The surface that the binder covers combines helices bearing aromatic side chains, strands with lysines and serines, and loops that include a hydrophobic C-terminal tail. It belongs to a DUF493 domain-containing protein from Reichenbachiellaceae, and the binder is a nanobody. All structures and binding outcomes here are predicted rather than measured.

Target sequence: MSWDEKAFVEKLEGTHDFPDNYTFKFIVKPEHQPKVEALLPGAEIKLKPSSGNKYVSITLNQKMNSSQEVVEVYKQANKIEGIIAL

Starting nanobody: QVQLVESGGGLVQPGGSLRLSCAASGFTFSDYNMNWVRQPPGKGLEWVSDISHIMGKTTYADSVEGRFTIIRDNDKKMVYLQMTSLKTEDTAVYYCARGRDNDDVDDPLSYLDYEGQGTQVTVSS

In silico complex, binder last:
Amino acid sequence: MSWDEKAFVEKLEGTHDFPDNYTFKFIVKPEHQPKVEALLPGAEIKLKPSSGNKYVSITLNQKMNSSQEVVEVYKQANKIEGIIAL
Amino acid sequence: QVQLVESGGGLVQPGGSLRLSCAASGFTFSDYNMNWVRQPPGKGLEWVSDISHIMGKTTYADSVEGRFTIIRDNDKKMVYLQMTSLKTEDTAVYYCARGRDNDDVDDPLSYLDYEGQGTQVTVSS
């Protein structure tokens, strides 16, 4: 399943003037939380675990240097089992 | 206004195949994750599959992994569910659902918008 990376980059550049803050939101099972946090070690992190601890919502906010850097984070995130990007 | 219209359901024998379709309108389709959920007879809704608007990552419930494939076409604003190796336990009304930017993870189904009538899939010998 190919994704239109070019269209996504154009949208990013139309809505941001890099370097700029970018907000990532992911939902994972709690066992994968460390992998998500490792995507951006210096990011501001907000966590919202589910009441039954089956899932966790992770918000990462960080100044990103370019649209390509944002795309690279999503490429690495995509390797995490069961991850949902919001 | 958001519209999701499911089609392609029907009666099939175990081991059979079906392809479900969902036509979406009334929103910027390429900005949203899209999902399939289903309601088996006499049971509540259960999540089936997700396809991300970013990178096109697909995820599946354990019960359907390896048998079902979710596909999206942003140009046509369509979502599909290709089902193979169907089992009687796959019998359900299937709904297409738009993902929301809602990080309330207490009930994964609560962050989905499902507004269509659904399409009936019946797997019976």

Numbering runs sequentially along each chain, not by an antibody scheme. Target residues are always labelled as such; all others are the binder's. Each variant is made from the parent, the best design so far.

With D106I, interaction with the target is predicted to be strongly favoured. The starting design has no reliable placement, whereas the variant settles with I106 against target K48 and S50. Either shedding a charge or adding nonpolar surface could be responsible. This variant becomes the parent.

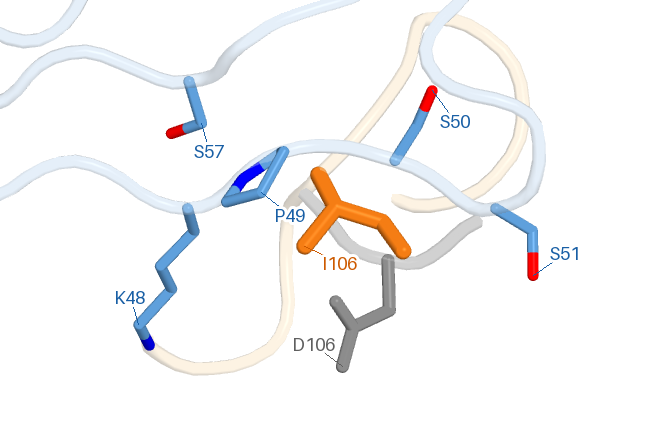
D106I near target K48 and S50, with the old binder laid onto the new pose (old side chain gray, new orange, target residues blue). Only one of the repeated predictions is pictured each time, with dashes for its possible hydrogen bonds; the description keeps to bonds found in a majority of the models.

K57N renders the modelled binder far less sticky toward the target. K57 lies against target N78 and hydrogen-bonds to its backbone; with the shorter, neutral asparagine, no convincing complex forms. The parent keeps lysine.

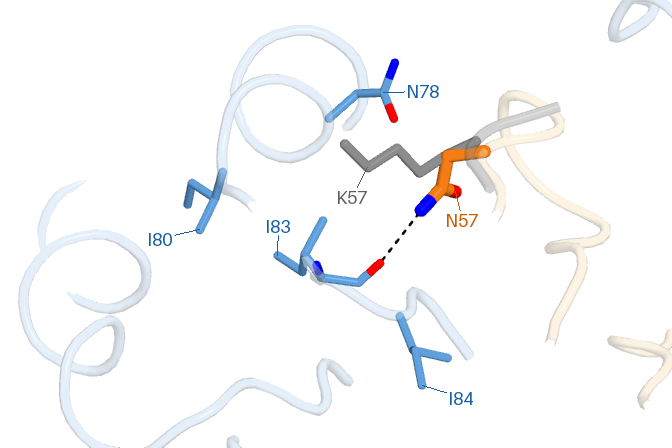
K57N beside target N78, I80 and I83.

The modelled complex suggests that H53F leaves binding about the same. The backbone hydrogen bond to target W3 survives and the new ring meets target F8, but contacts elsewhere with target V71 and K25 disappear, perhaps cancelling the gain. The edit is not kept.

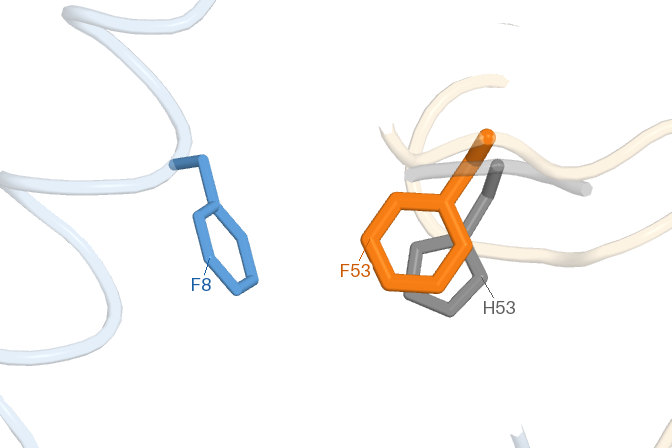
H53F beside target F8.

Predicted affinity after T59F is greatly reduced. T59 fits against target G82, I83 and I84, while the variant finds no dependable pose. A phenyl ring is probably too large to sit so close to the tail, and threonine stays.

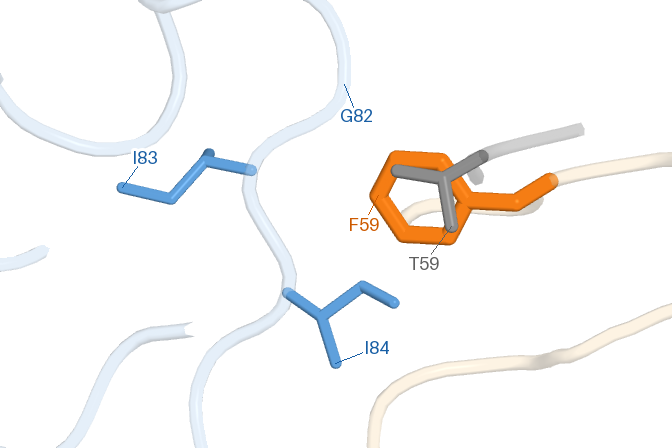
T59F beside target G82, I83 and I84.

In computed binding, the I54L variant is impaired. I54 touches target W3, F8 and Y74, but leucine reaches only the latter two. Since these side chains are isomers, the branch point probably decides the fit in this aromatic cluster. Isoleucine stays.

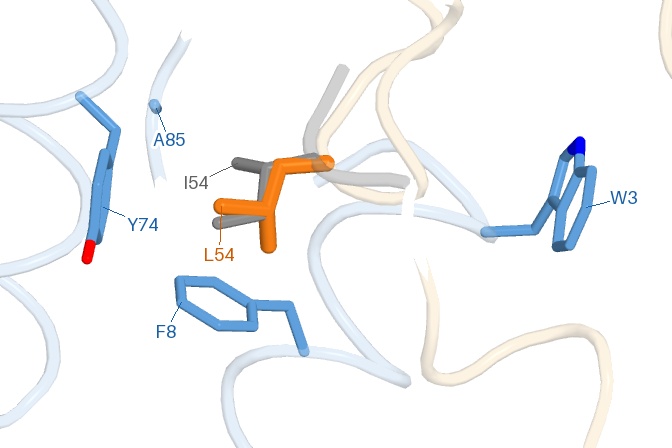
I54L among target W3, F8 and Y74.

The edit M55F brings a decline in predicted binding. M55 rests on target W3, V71, Y74 and K75; phenylalanine trades target V71 for N78. A flexible chain may follow this helical surface better than a rigid ring, and the parent stands.

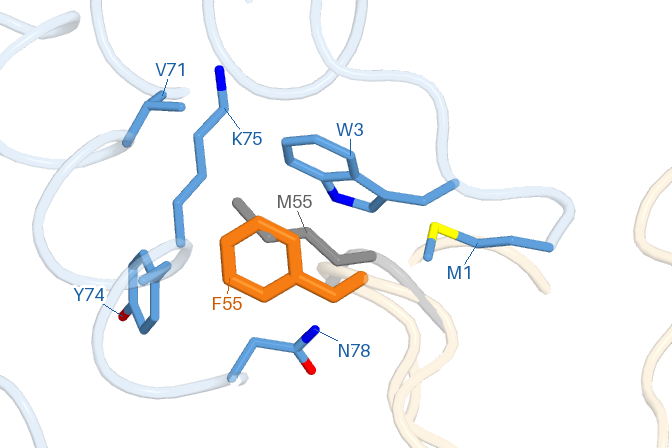
M55F among target W3, V71, Y74, K75 and N78.

With D31L and S52G together, interaction is predicted to be favoured. Position 31 exchanges a salt bridge to target K11 for nonpolar contact with target A7, and position 52 gives up a glancing touch on target A85. Elsewhere, S30 hydrogen-bonds to target D4, the I54 backbone bonds to target N78, and D103 pairs with target K25, although some other contacts lapse. The binder may be settling into a better fit, but neither edit can be credited alone. Both are carried forward.

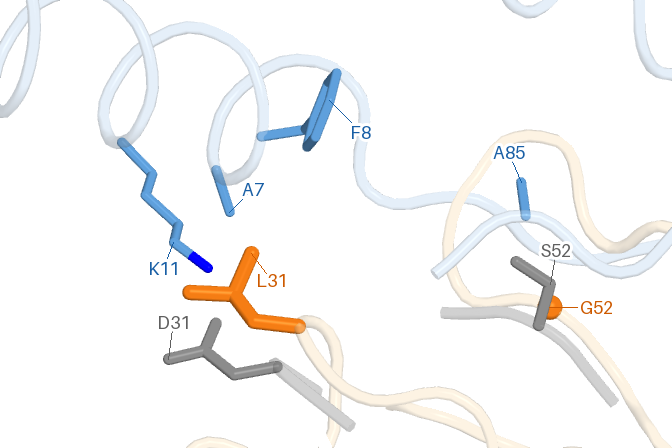
D31L and S52G with target A7, F8, K11 and A85.

M55W is expected to make the binder much less sticky. Tryptophan retains target W3 and Y74 but leaves target K75 for N78, and the recently gained hydrogen bonds to target D4 and N78 break. As with phenylalanine, a ring seems to fit poorly, so methionine stays.

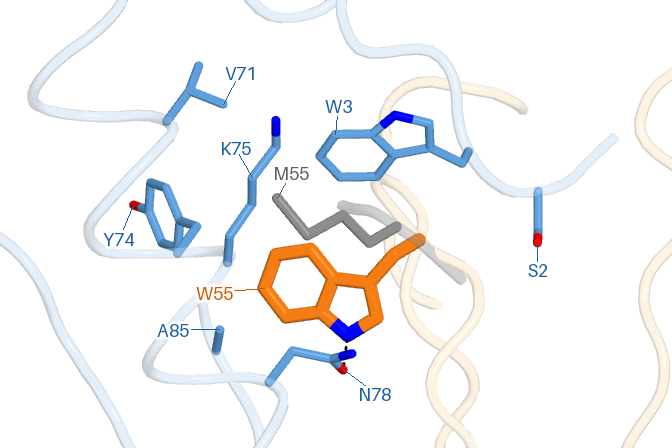
M55W among target W3, Y74, K75 and N78.

The model suggests that Y111F loosens binding greatly. Y111 lies on target I84 and L86; without its hydroxyl, the ring contacts target I27 and L86, while V105 loses target I27 and the I54 backbone loses its bond to target N78. No hydrogen bond from the hydroxyl to the target is evident, so the contacts do not fully explain so large an effect. Tyrosine stays.

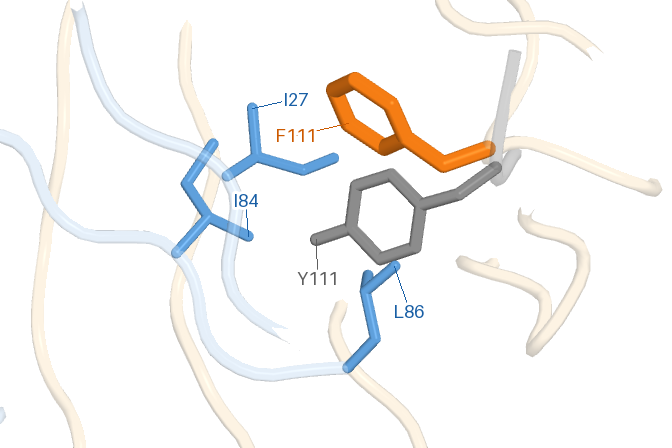
Y111F beside target I27, I84 and L86.

Computed affinity after K57Q with Y111N is sharply reduced. Q57 only grazes target N78 and the adjoining loop, without lysine's hydrogen bond, and N111 leaves target I84 and scarcely reaches target L86. Either loss could matter, and both edits are discarded.

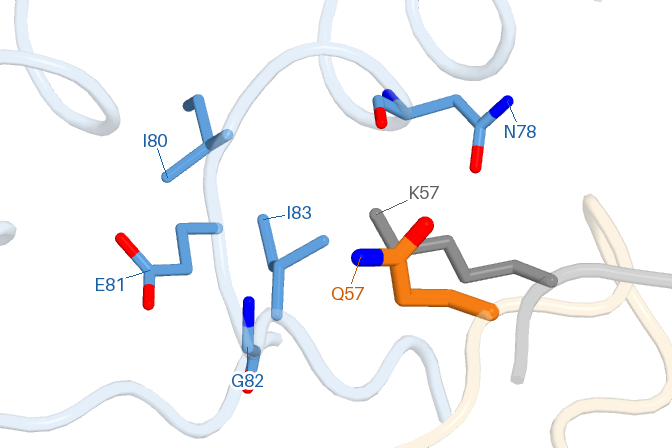
K57Q beside target N78, I80, G82 and I83.

In predicted binding, K57N on the present parent is severely impaired. Asparagine bonds to the backbone of target I83 instead of N78, and the hydrogen bonds from S30 and I54 vanish. A substitute bond apparently cannot replace lysine's reach and charge, so K57 remains.

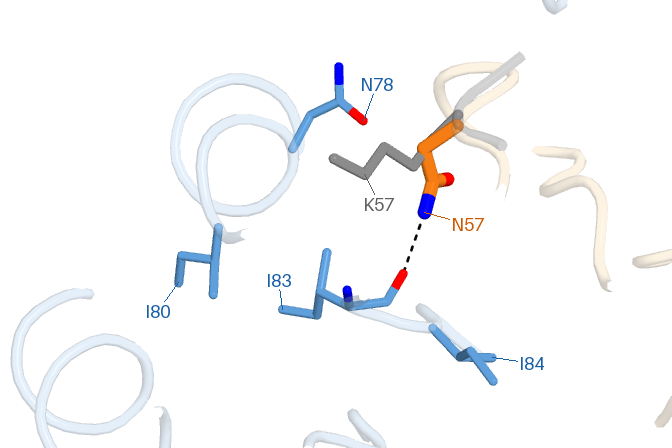
K57N with target N78, I80, I83 and I84.

The edit I106Q brings an improvement in modelled binding. Glutamine keeps contact with target S50 but not K48, while at target K25 a backbone hydrogen bond from N102 replaces the D103 salt bridge. Since isoleucine improves on aspartate and glutamine on isoleucine, neutrality probably matters more here than hydrophobicity. This variant becomes the parent.

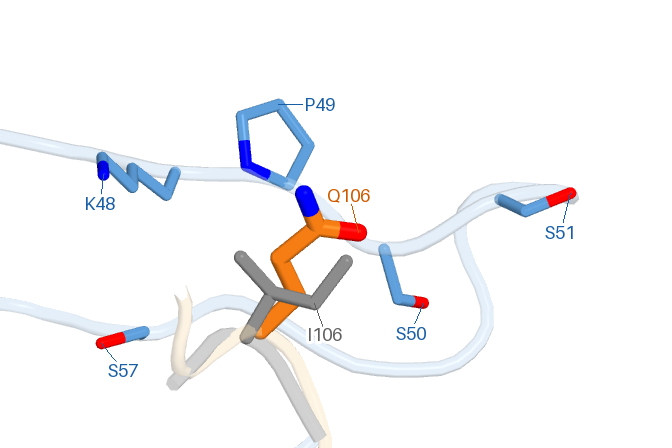
I106Q near target K48 and S50.

With D107M, interaction is predicted to be strongly disfavoured. D107 sits against target Y55, whereas methionine moves to target S50, which Q106 no longer touches. The I54 bond to target N78 also breaks, suggesting that the disturbance spreads across the interface. Aspartate stays.

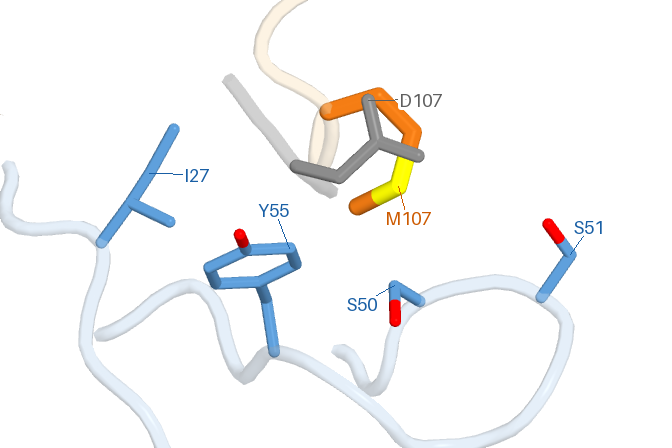
D107M near target S50 and Y55.

H53F, made on the present parent, renders the modelled binder stickier. Histidine here only brushes target W3 and F8, while phenylalanine packs against target F8, at the cost of some S30 contact with target D4. The edit was neutral earlier, so its value seems to depend on the intervening edits. It is carried forward.

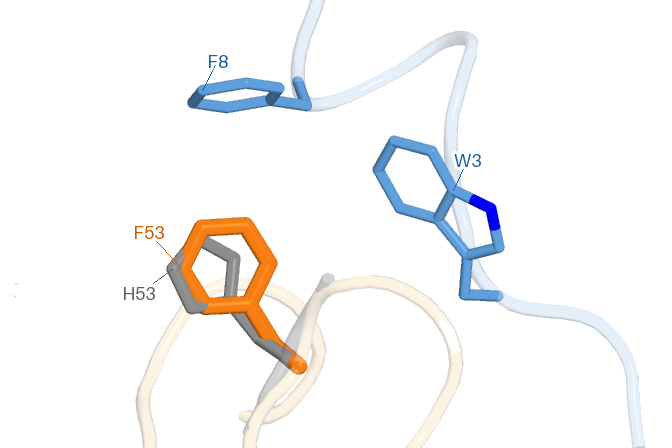
H53F beside target W3 and F8.

The modelled complex suggests that K57W greatly loosens binding. In this parent, lysine donates hydrogen bonds to the backbone of target N78 and I80. Tryptophan touches target Y74, A77, N78 and A85 and bonds to target N78, but lacks that backbone pairing. Wider contact seems a poor substitute for an ammonium group among the carbonyls at a helix end. Lysine stays.

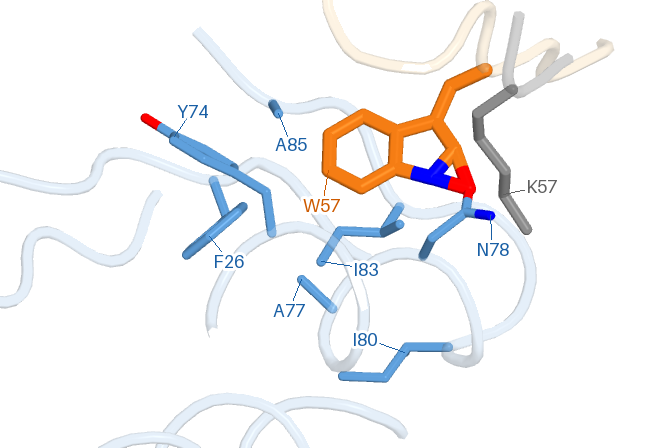
K57W among target Y74, A77, N78, I80 and A85.

Predicted affinity after F53L with T59L is much reduced. L53 still meets target F8, and L59 still meets target G82 and I84, so local contacts explain little. Elsewhere W47, D101 and P108 lose target I84, L86 and I27, respectively. The blame cannot be divided, and neither edit is kept.

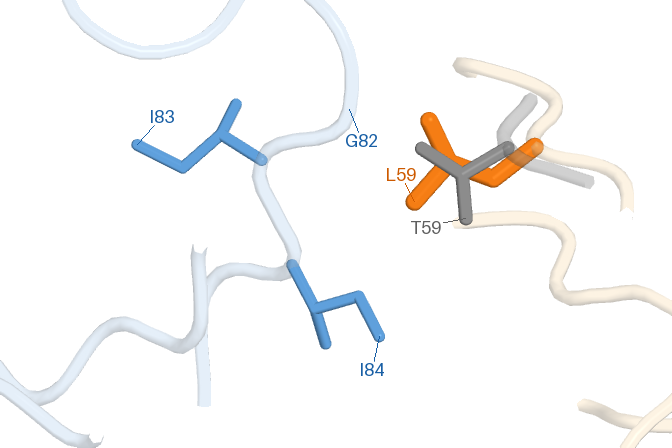
T59L beside target G82, I83 and I84.

In computed binding, the P108W variant is badly impaired. Tryptophan touches target I27, Y55 and I84 just as proline does, but D101 loses packing against target K25 and L86, and N102 loses its backbone bond to target K25. Compact, rigid proline may hold this binder loop in shape, and it is retained.

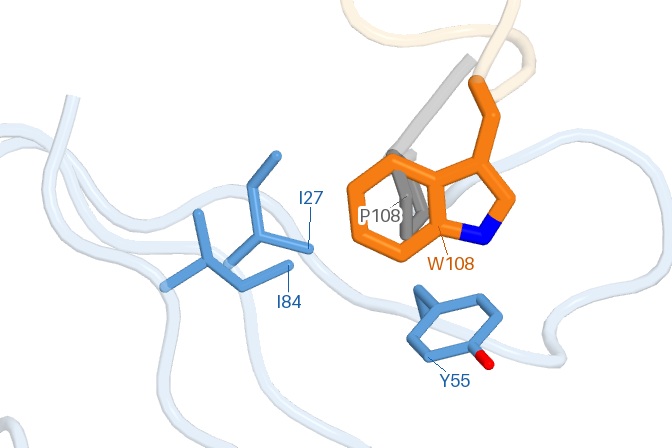
P108W among target I27, Y55 and I84.

The best design carries D31L, S52G, H53F and D106Q, the last reached by way of isoleucine. It has a confidently modelled interface and is predicted to bind far better than the starting nanobody.

Final sequence: QVQLVESGGGLVQPGGSLRLSCAASGFTFSLYNMNWVRQPPGKGLEWVSDIGFIMGKTTYADSVEGRFTIIRDNDKKMVYLQMTSLKTEDTAVYYCARGRDNDDVQDPLSYLDYEGQGTQVTVSS

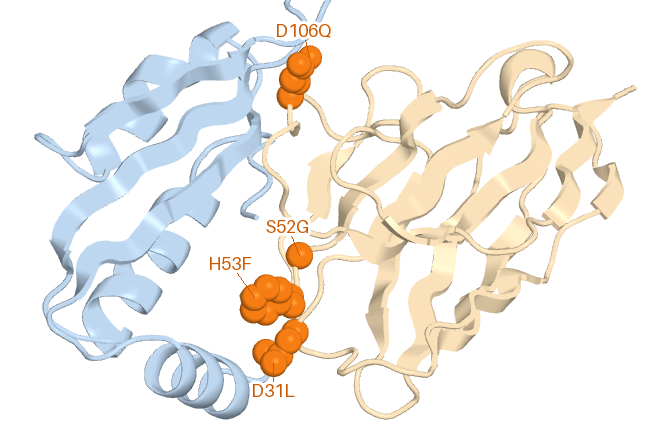
The final complex, with the target pale blue, the binder pale orange and side chains that differ from the start as orange spheres.

The predictions favour a binder that meets the target's helices with well-fitted nonpolar side chains: L31 and F53 against target F8, β-branched I54 among target W3, F8 and Y74, and flexible M55 against target W3 and K75. The benefit of L31 is seen only together with G52. At position 57 they favour lysine, long and positively charged, for the backbone of target N78 and I80.

Along the target's tail and neighbouring strands, they favour a small threonine at 59, proline at 108 and tyrosine at 111, all touching target I84, with neutral glutamine at 106 by target S50 and aspartate at 107 by target Y55. They disfavour aromatic rings at 55, 57, 59 and 108, short or neutral substitutes for K57, and aspartate at 106. Even conservative edits at 54 and 111 weaken predicted binding, so exact shape appears to count for more than added hydrophobic bulk.